Client: The target is a rhodanese domain-containing protein from Pseudoalteromonas xiamenensis.

Target sequence: MDQIKFYESKLAFEMDAWDLHEAMKAGQDVVVLDVRQTPSFNKKHIDGAVSYPHKNITAENLADFNQNTLYVTYCDGLGCNAATNGALKMAKLGLNVKETHRWIELVE

Starting minibinder: QLLRYRERRRAGRRTFLIDVRLARRRLITVLRLEGSRVSATRVRPVSPRASPDEIASRFNLLVANARVAARRAARRPSPSELSLN

Structure prediction before any mutation:
Amino acid sequence: MDQIKFYESKLAFEMDAWDLHEAMKAGQDVVVLDVRQTPSFNKKHIDGAVSYPHKNITAENLADFNQNTLYVTYCDGLGCNAATNGALKMAKLGLNVKETHRWIELVE
Amino acid sequence: QLLRYRERRRAGRRTFLIDVRLARRRLITVLRLEGSRVSATRVRPVSPRASPDEIASRFNLLVANARVAARRAARRPSPSELSLN
């Protein structure tokens, strides 16, 4: 019973890295947030991503976000909780958010 | 009073973060230049206790939001473009 809702939610609120790449190329209203620490972003990141560590996602900074934009969080892949933590904070603030995975395989 | 600034360059465009204290308020000012012309300015107050990392995050987001808005404006057809079809 809860399994069905879990997998439906997963499909609704996660975004395939390839689909994200294509959405960015098409100029859709999508902003990709690299929620890792800044040194990790400086080494390697999704082209066009914004360095925005998840600790800085706060109610005090809400005014900088657009309510109609889709934000997509990512970190270092599976097992990295920062992307989910960032997405949760943004969802609690009423923002449109998804998370993405396996981005390294597509940017190399 | 200027606290610090940061410059980013991309395809002949320059964007500056300027962290300014005015009276007892701390401000993030973002300037976008196209050549010698200022094409965008945004000013936001920040907590006096905001770390440099938090300020950089806000700057990065404000720059990204400006780029999204510019792409949306460029994609909408003008009346003259519609008449050409």

All structures and binding outcomes here are computed predictions, not measurements.

What does N to Q at position 85 of the binder do?

Consultant: N85 ends the binder's last loop and has no lasting contact with the target. Predicted affinity is essentially unchanged, so the starting design remains the baseline. Q85 finds no partner either, which probably explains the tie, although binder L62 loses contact with target D64.

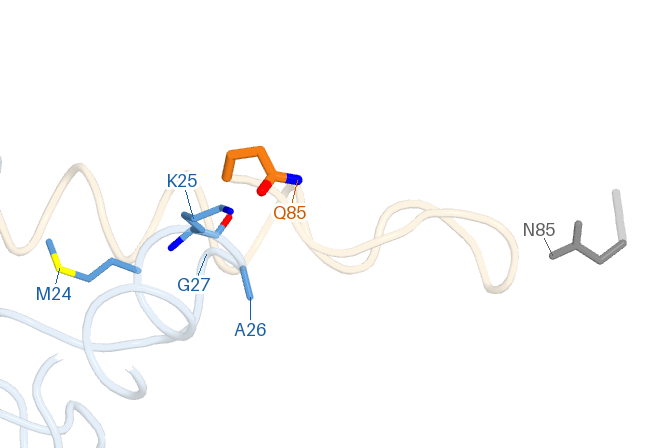
N to Q at position 85 near target K25 and A26, with the old binder overlaid on the new pose, the old side chain gray, the new one orange and target residues blue. Here and below, any dashes link polar atoms that lie close in one sampled model; a bond that most other predictions lack is treated as absent in the text.

Client: And V to M at position 68?

Consultant: V68, on the binder's helix, rests against target D29. The variant ranks better and becomes the baseline. M68 touches the same residue; its longer, flexible side chain may fit more closely, but no new partner explains the gain.

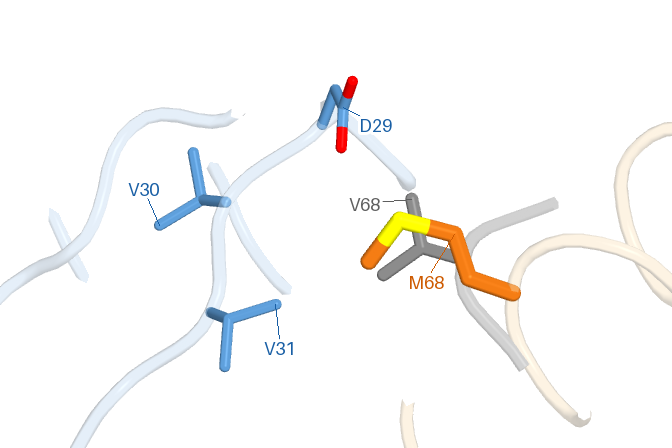
V to M at position 68, beside target D29, V30 and V31.

Client: What about A to P at position 64 with M to L at position 68?

Consultant: Both are in the helix, where A64 grazes target V50 and M68 lies against target D29. Predicted affinity falls sharply, and the binder cannot be placed with confidence. Proline lacks the backbone NH that a helix uses for hydrogen bonding, making it the likelier culprit, though the replacements are not tested separately.

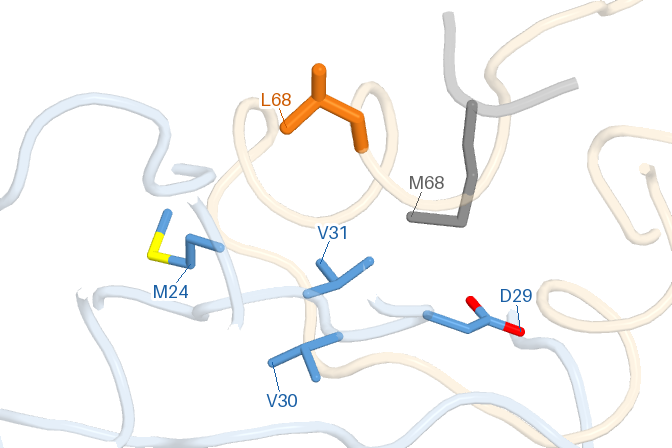
M to L at position 68, overlaid on the earlier design's pose, near target M24, D29, V30 and V31.

Client: How does Y to V at position 5 fare?

Consultant: Y5 is on the binder's first strand, with no consistent target contact. This variant comes out behind in the prediction. V5 also has no partner, but binder R44 loses its salt bridge to target D64, while binder R58 settles against that aspartate. An indirect effect through the binder's fold is plausible.

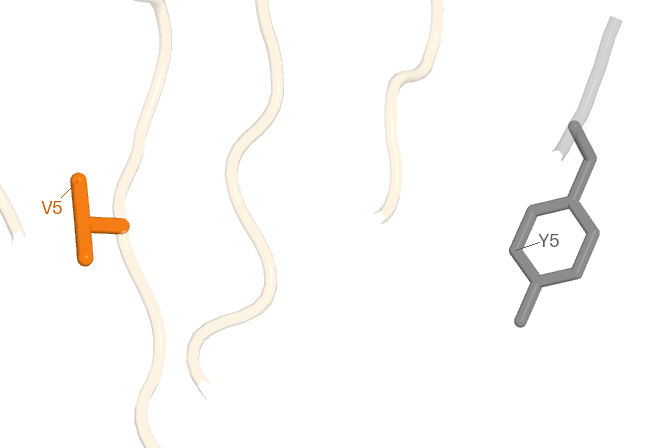
Y to V at position 5, with the old binder overlaid on the new pose and no target residue near enough to draw.

Client: What happens with N to I at position 60?

Consultant: From the helix, N60 hydrogen-bonds to the backbone of target S51. The variant ranks far worse, and no reliable bound arrangement emerges. Isoleucine's side chain cannot make that bond, and its branched shape may fit poorly so near the target's backbone.

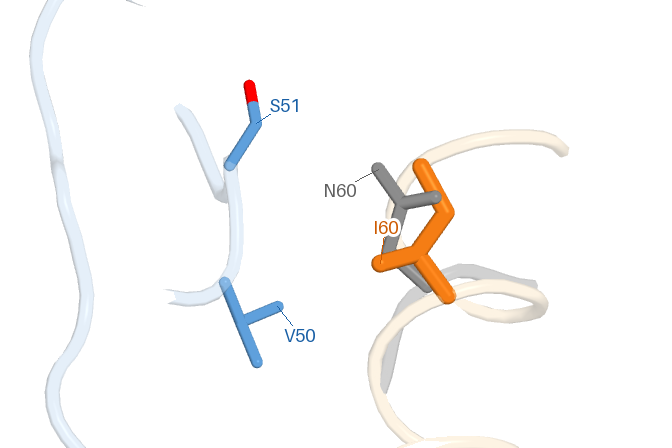
N to I at position 60, beside target V50 and S51.

Client: And E to A at position 54 with L to I at position 62?

Consultant: Both are helix residues. E54 touches target N56 and hydrogen-bonds to target N61, while L62 meets target D64. Predicted affinity falls. I62 keeps its contact, but A54 only brushes target N56, and binder R72 loses its salt bridge to target D29. Losing glutamate's reach and hydrogen bond may be the cost, though isoleucine could contribute.

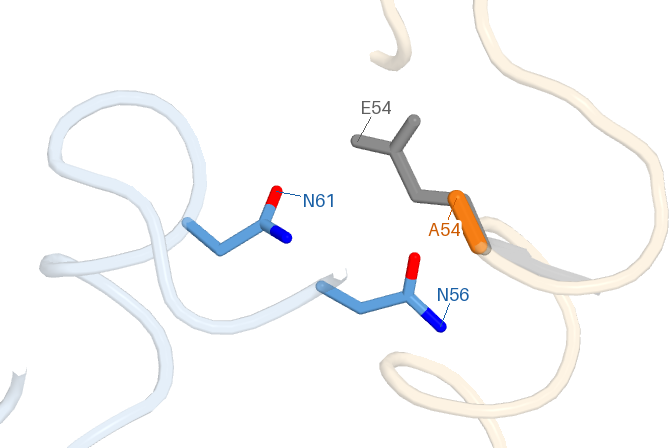
E to A at position 54, with target N56 and N61.

Client: What does L to F at position 61 do?

Consultant: L61 extends from the helix to target Y52, D64 and F65, a partly aromatic patch suited to a hydrophobic side chain. The variant ranks worse. Its placement is too uncertain to assign contacts, but a rigid ring may be awkward where leucine fits.

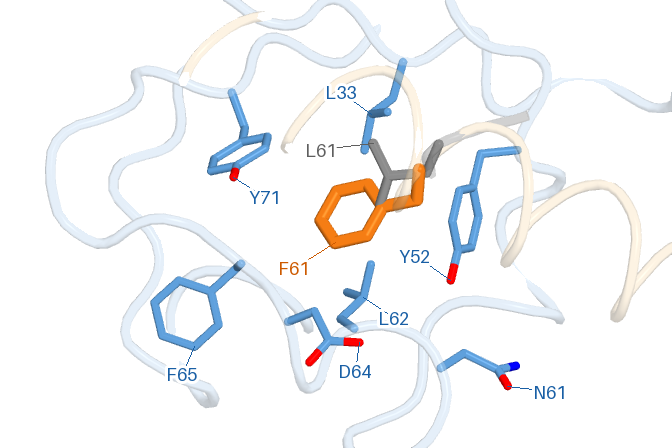
L to F at position 61, among target residues including Y52, D64, F65 and Y71.

Client: How about R to K at position 58?

Consultant: R58, on the helix, rests against target N61, hydrogen-bonds to it and forms a salt bridge with target D64. Lysine comes out behind in the prediction. It keeps both polar interactions but loses the close packing, and binder N65 loses its bond to the backbone of target D64. Arginine's broad tip seems to offer something beyond charge.

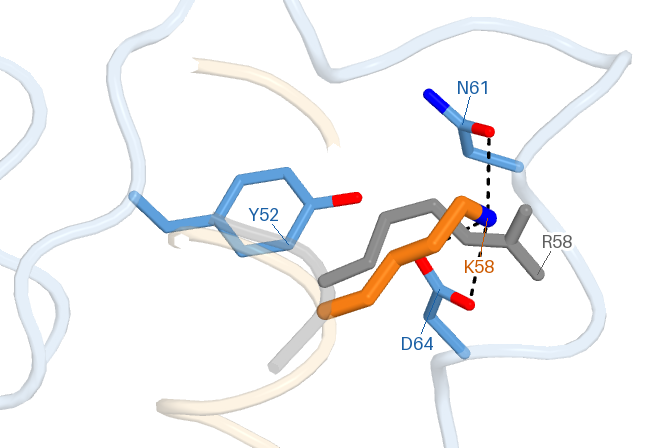
R to K at position 58, with target Y52, N61 and D64.

Client: What about R to Y at position 9 with M to V at position 68?

Consultant: R9, on the first strand, has no lasting target contact, and M68 touches target D29. Predicted affinity rises sharply, and this becomes the baseline. V68 still touches target D29, and Y9 has no steady partner. Elsewhere, binder R42 now lies against target D64 and hydrogen-bonds to the backbone of target A63 and D64, while binder N60 loses its bond to target S51.

Because valine restores the original residue, Y9 is the only difference from the starting design, which this variant also far outranks. That points to tyrosine, perhaps acting through the way the binder's strands present R42.

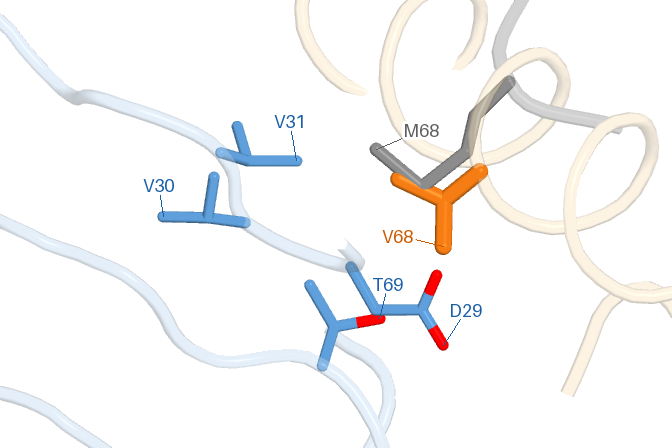
M to V at position 68, near target D29, V30, V31 and T69.

Client: And S to H at position 47 with R to K at position 75?

Consultant: S47, in a loop, skims target E60, and R75, on the helix, forms a salt bridge with target D29. The pair ranks worse. H47 makes fuller contact with target E60, but K75 has no steady partner, and binder R72 loses its bond to the backbone of target N68. Lysine's shorter reach may be responsible, though its effect is not isolated.

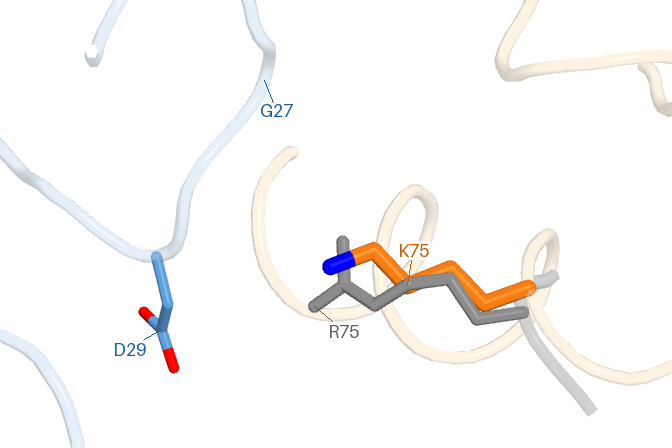
R to K at position 75, with target G27 and D29.

Client: What comes of S to A at position 57 with V to T at position 68?

Consultant: Along the helix, S57 touches target Y52 and hydrogen-bonds to target N56, while V68 meets target D29. Predicted affinity falls. Both new residues keep their packing, but alanine has no hydroxyl for the bond, and binder D53 loses its bonds to target T38 and N56. A loosened polar network could outweigh the contacts gained elsewhere, although threonine may share the blame.

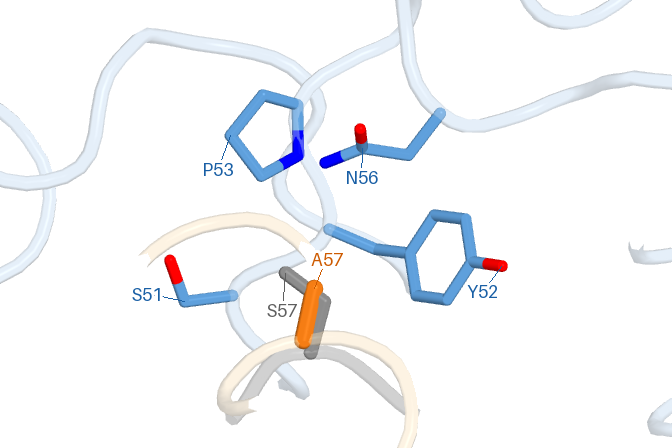
S to A at position 57, beside target S51, Y52, P53 and N56.

Client: How about R to Y at position 44 with N to V at position 85?

Consultant: R44, on the fourth strand, touches target A63 and forms a salt bridge with target D64; N85 grazes target N66. The variant comes out behind in the prediction. V85 remains peripheral, and Y44 touches target D64 without pairing with its charge. Binder R42 also loses its hold on target D64 and N66. The missing positive charge is the likelier cause.

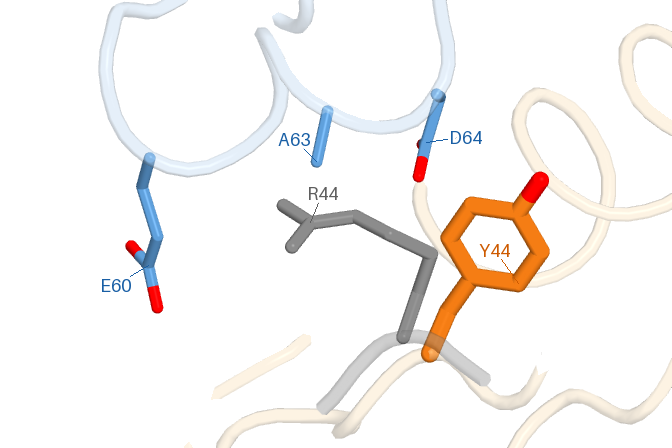
R to Y at position 44, with target E60, A63 and D64.

Client: And D to Y at position 53 with N to R at position 85?

Consultant: D53, early in the helix, hydrogen-bonds to target T38 and N56, while N85 lightly touches target N66. This variant ranks worse. Y53 and R85 only brush those respective partners, and binder S57 loses its bond to target N56, although binder R58 gains contacts. Tyrosine may be too bulky for this polar cluster, but either replacement could contribute.

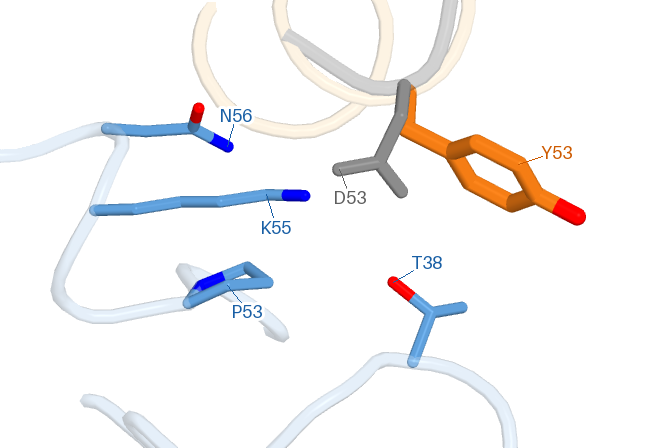
D to Y at position 53, near target T38, P53, K55 and N56.

Client: What does N to Q at position 65 do?

Consultant: N65, mid-helix, hydrogen-bonds to target Y71 and the backbone of target D64. Predicted affinity holds about level, and the baseline stays. Q65 makes the same bonds, suggesting that either amide serves. Elsewhere, binder R72 gains contacts and binder L62 lets go of target D64.

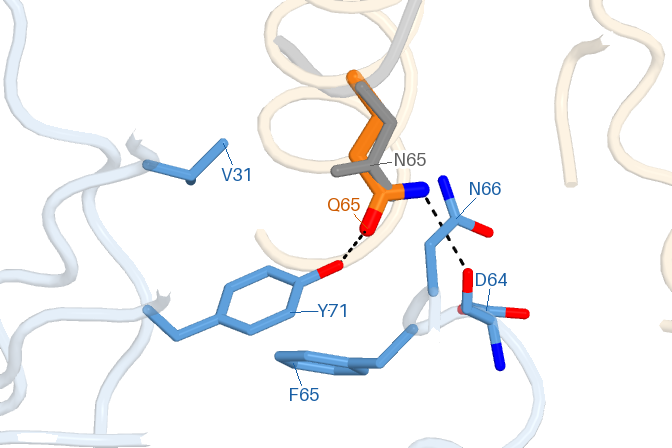
N to Q at position 65, among target V31, D64, F65, N66 and Y71.

Client: What about R to M at position 44 with R to Q at position 71?

Consultant: R44 touches target A63 and pairs with target D64. R71, on the helix, lies against target G27 and hydrogen-bonds to the backbone of target G27 and Q28. Predicted affinity falls. M44 and Q71 keep the packing but lose the salt bridge and hydrogen bonds, and binder R42 releases target D64. New backbone bonds from binder N60 and R75 apparently do not compensate, and either lost arginine could matter.

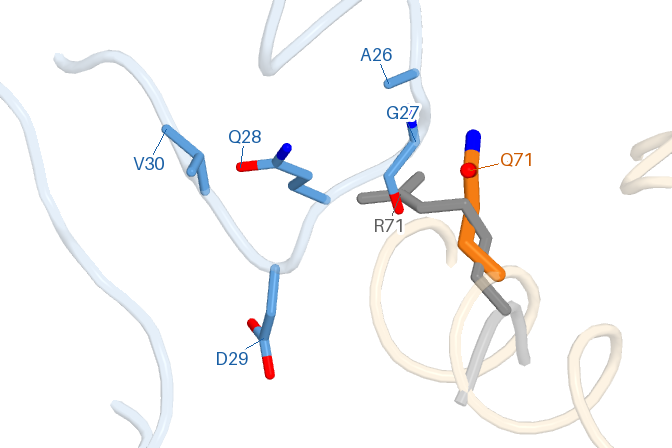
R to Q at position 71, beside the target stretch from A26 to V30.

Client: How does R to E at position 58 fare?

Consultant: In this baseline, R58 rests against target N61 and forms a salt bridge with target D64. The variant comes out far behind in the prediction. E58 touches target Y52 and N61 and hydrogen-bonds to the tyrosine, but puts a negative charge beside target D64. Repulsion probably compounds the loss of arginine, even though binder R42 trades some of its contacts for a salt bridge to that aspartate.

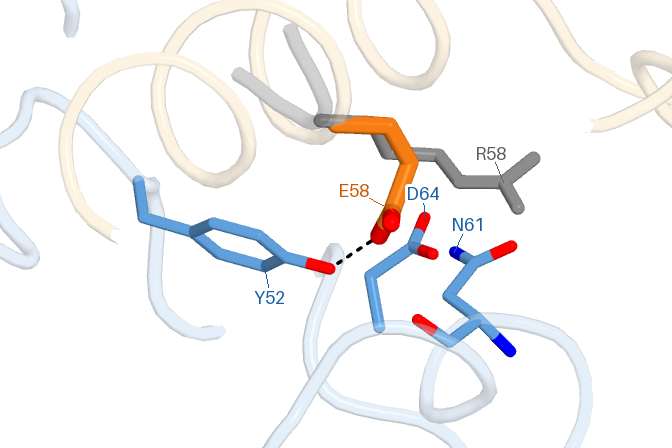
R to E at position 58, with target Y52, N61 and D64.

Client: And R to H at position 44 with L to M at position 61?

Consultant: R44 engages target A63 and D64, while L61 sits against target Y52, D64 and F65. The pair ranks far worse. M61 keeps those partners and also reaches target V31, L33 and Y71. H44, however, lacks the salt bridge, binder R42 loses its backbone bonds, and binder E54 approaches the like-charged target E60. Broader hydrophobic contact seems not to offset these polar costs, though the replacements' effects cannot be separated.

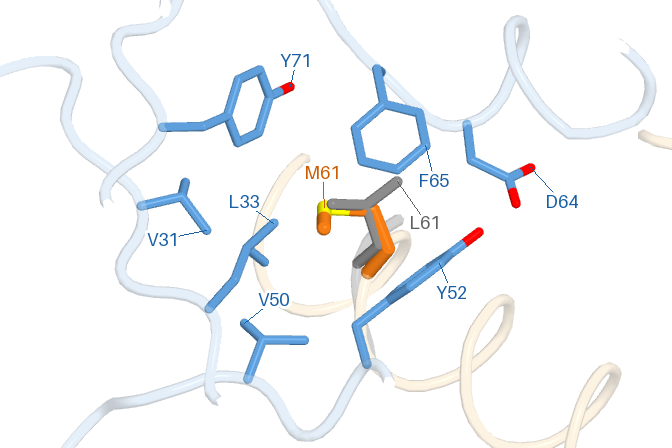
L to M at position 61, among target residues including V31, L33, Y52, F65 and Y71.

Client: What happens with R to L at position 58?

Consultant: R58 supplies contact with target N61 and a salt bridge to target D64. Predicted affinity falls. L58 touches the aspartate but cannot balance its charge, and binder R42 loses its backbone bonds to target A63 and D64. Together with lysine and glutamate, this suggests that both arginine's charge and its shape count.

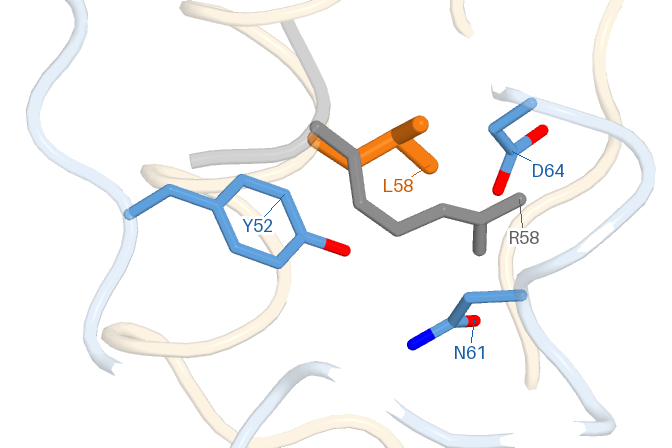
R to L at position 58, with target Y52, N61 and D64.

Client: Which design ranks best overall?

Consultant: The one with Y9 and the restored V68. Its only net replacement is R to Y at position 9, its interface is confidently modelled, and its predicted affinity is far above the starting design's.

Final sequence: QLLRYRERYRAGRRTFLIDVRLARRRLITVLRLEGSRVSATRVRPVSPRASPDEIASRFNLLVANARVAARRAARRPSPSELSLN

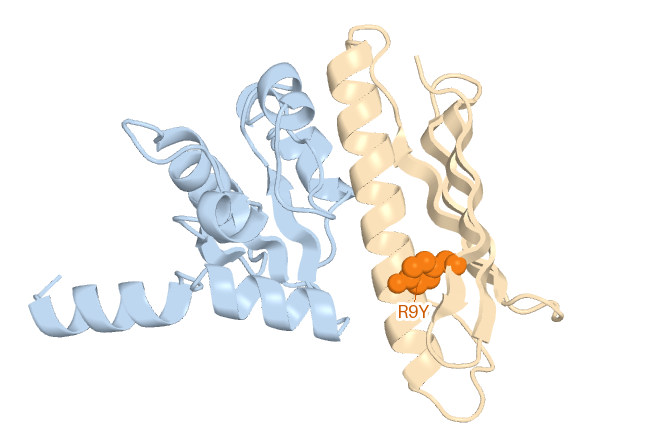
The final complex, with the target pale blue, the binder pale orange and the side chain from R to Y at position 9 as orange spheres.

Client: So what does this target want from a binder?

Consultant: The predictions favor a hydrophobic center surrounded by polar and positive side chains. Binder L61 meets target Y52 and F65, with the small A64 against target V31. Around target D64, they favor arginines: binder R44 and R58 form salt bridges, and R42 bonds to the target's backbone. Either asparagine or glutamine serves at binder position 65.

At one end of the helix, binder D53, E54 and S57 supply hydrogen bonds to the patch of target T38, N56 and N61. At the other, binder R72 and R75 pair with target D29, V68 rests against it, and R71 bonds to the adjacent target backbone. Methionine at binder position 68 ranks better than valine alongside R9 but is untested with Y9, a tyrosine favored despite having no steady target contact.

The predictions argue against a negative charge near target D64, phenylalanine at binder position 61, isoleucine at 60 and valine at 5. Less directly, the paired replacements argue against putting proline in the helix, stripping its hydrogen-bonding side chains or giving up the interface arginines.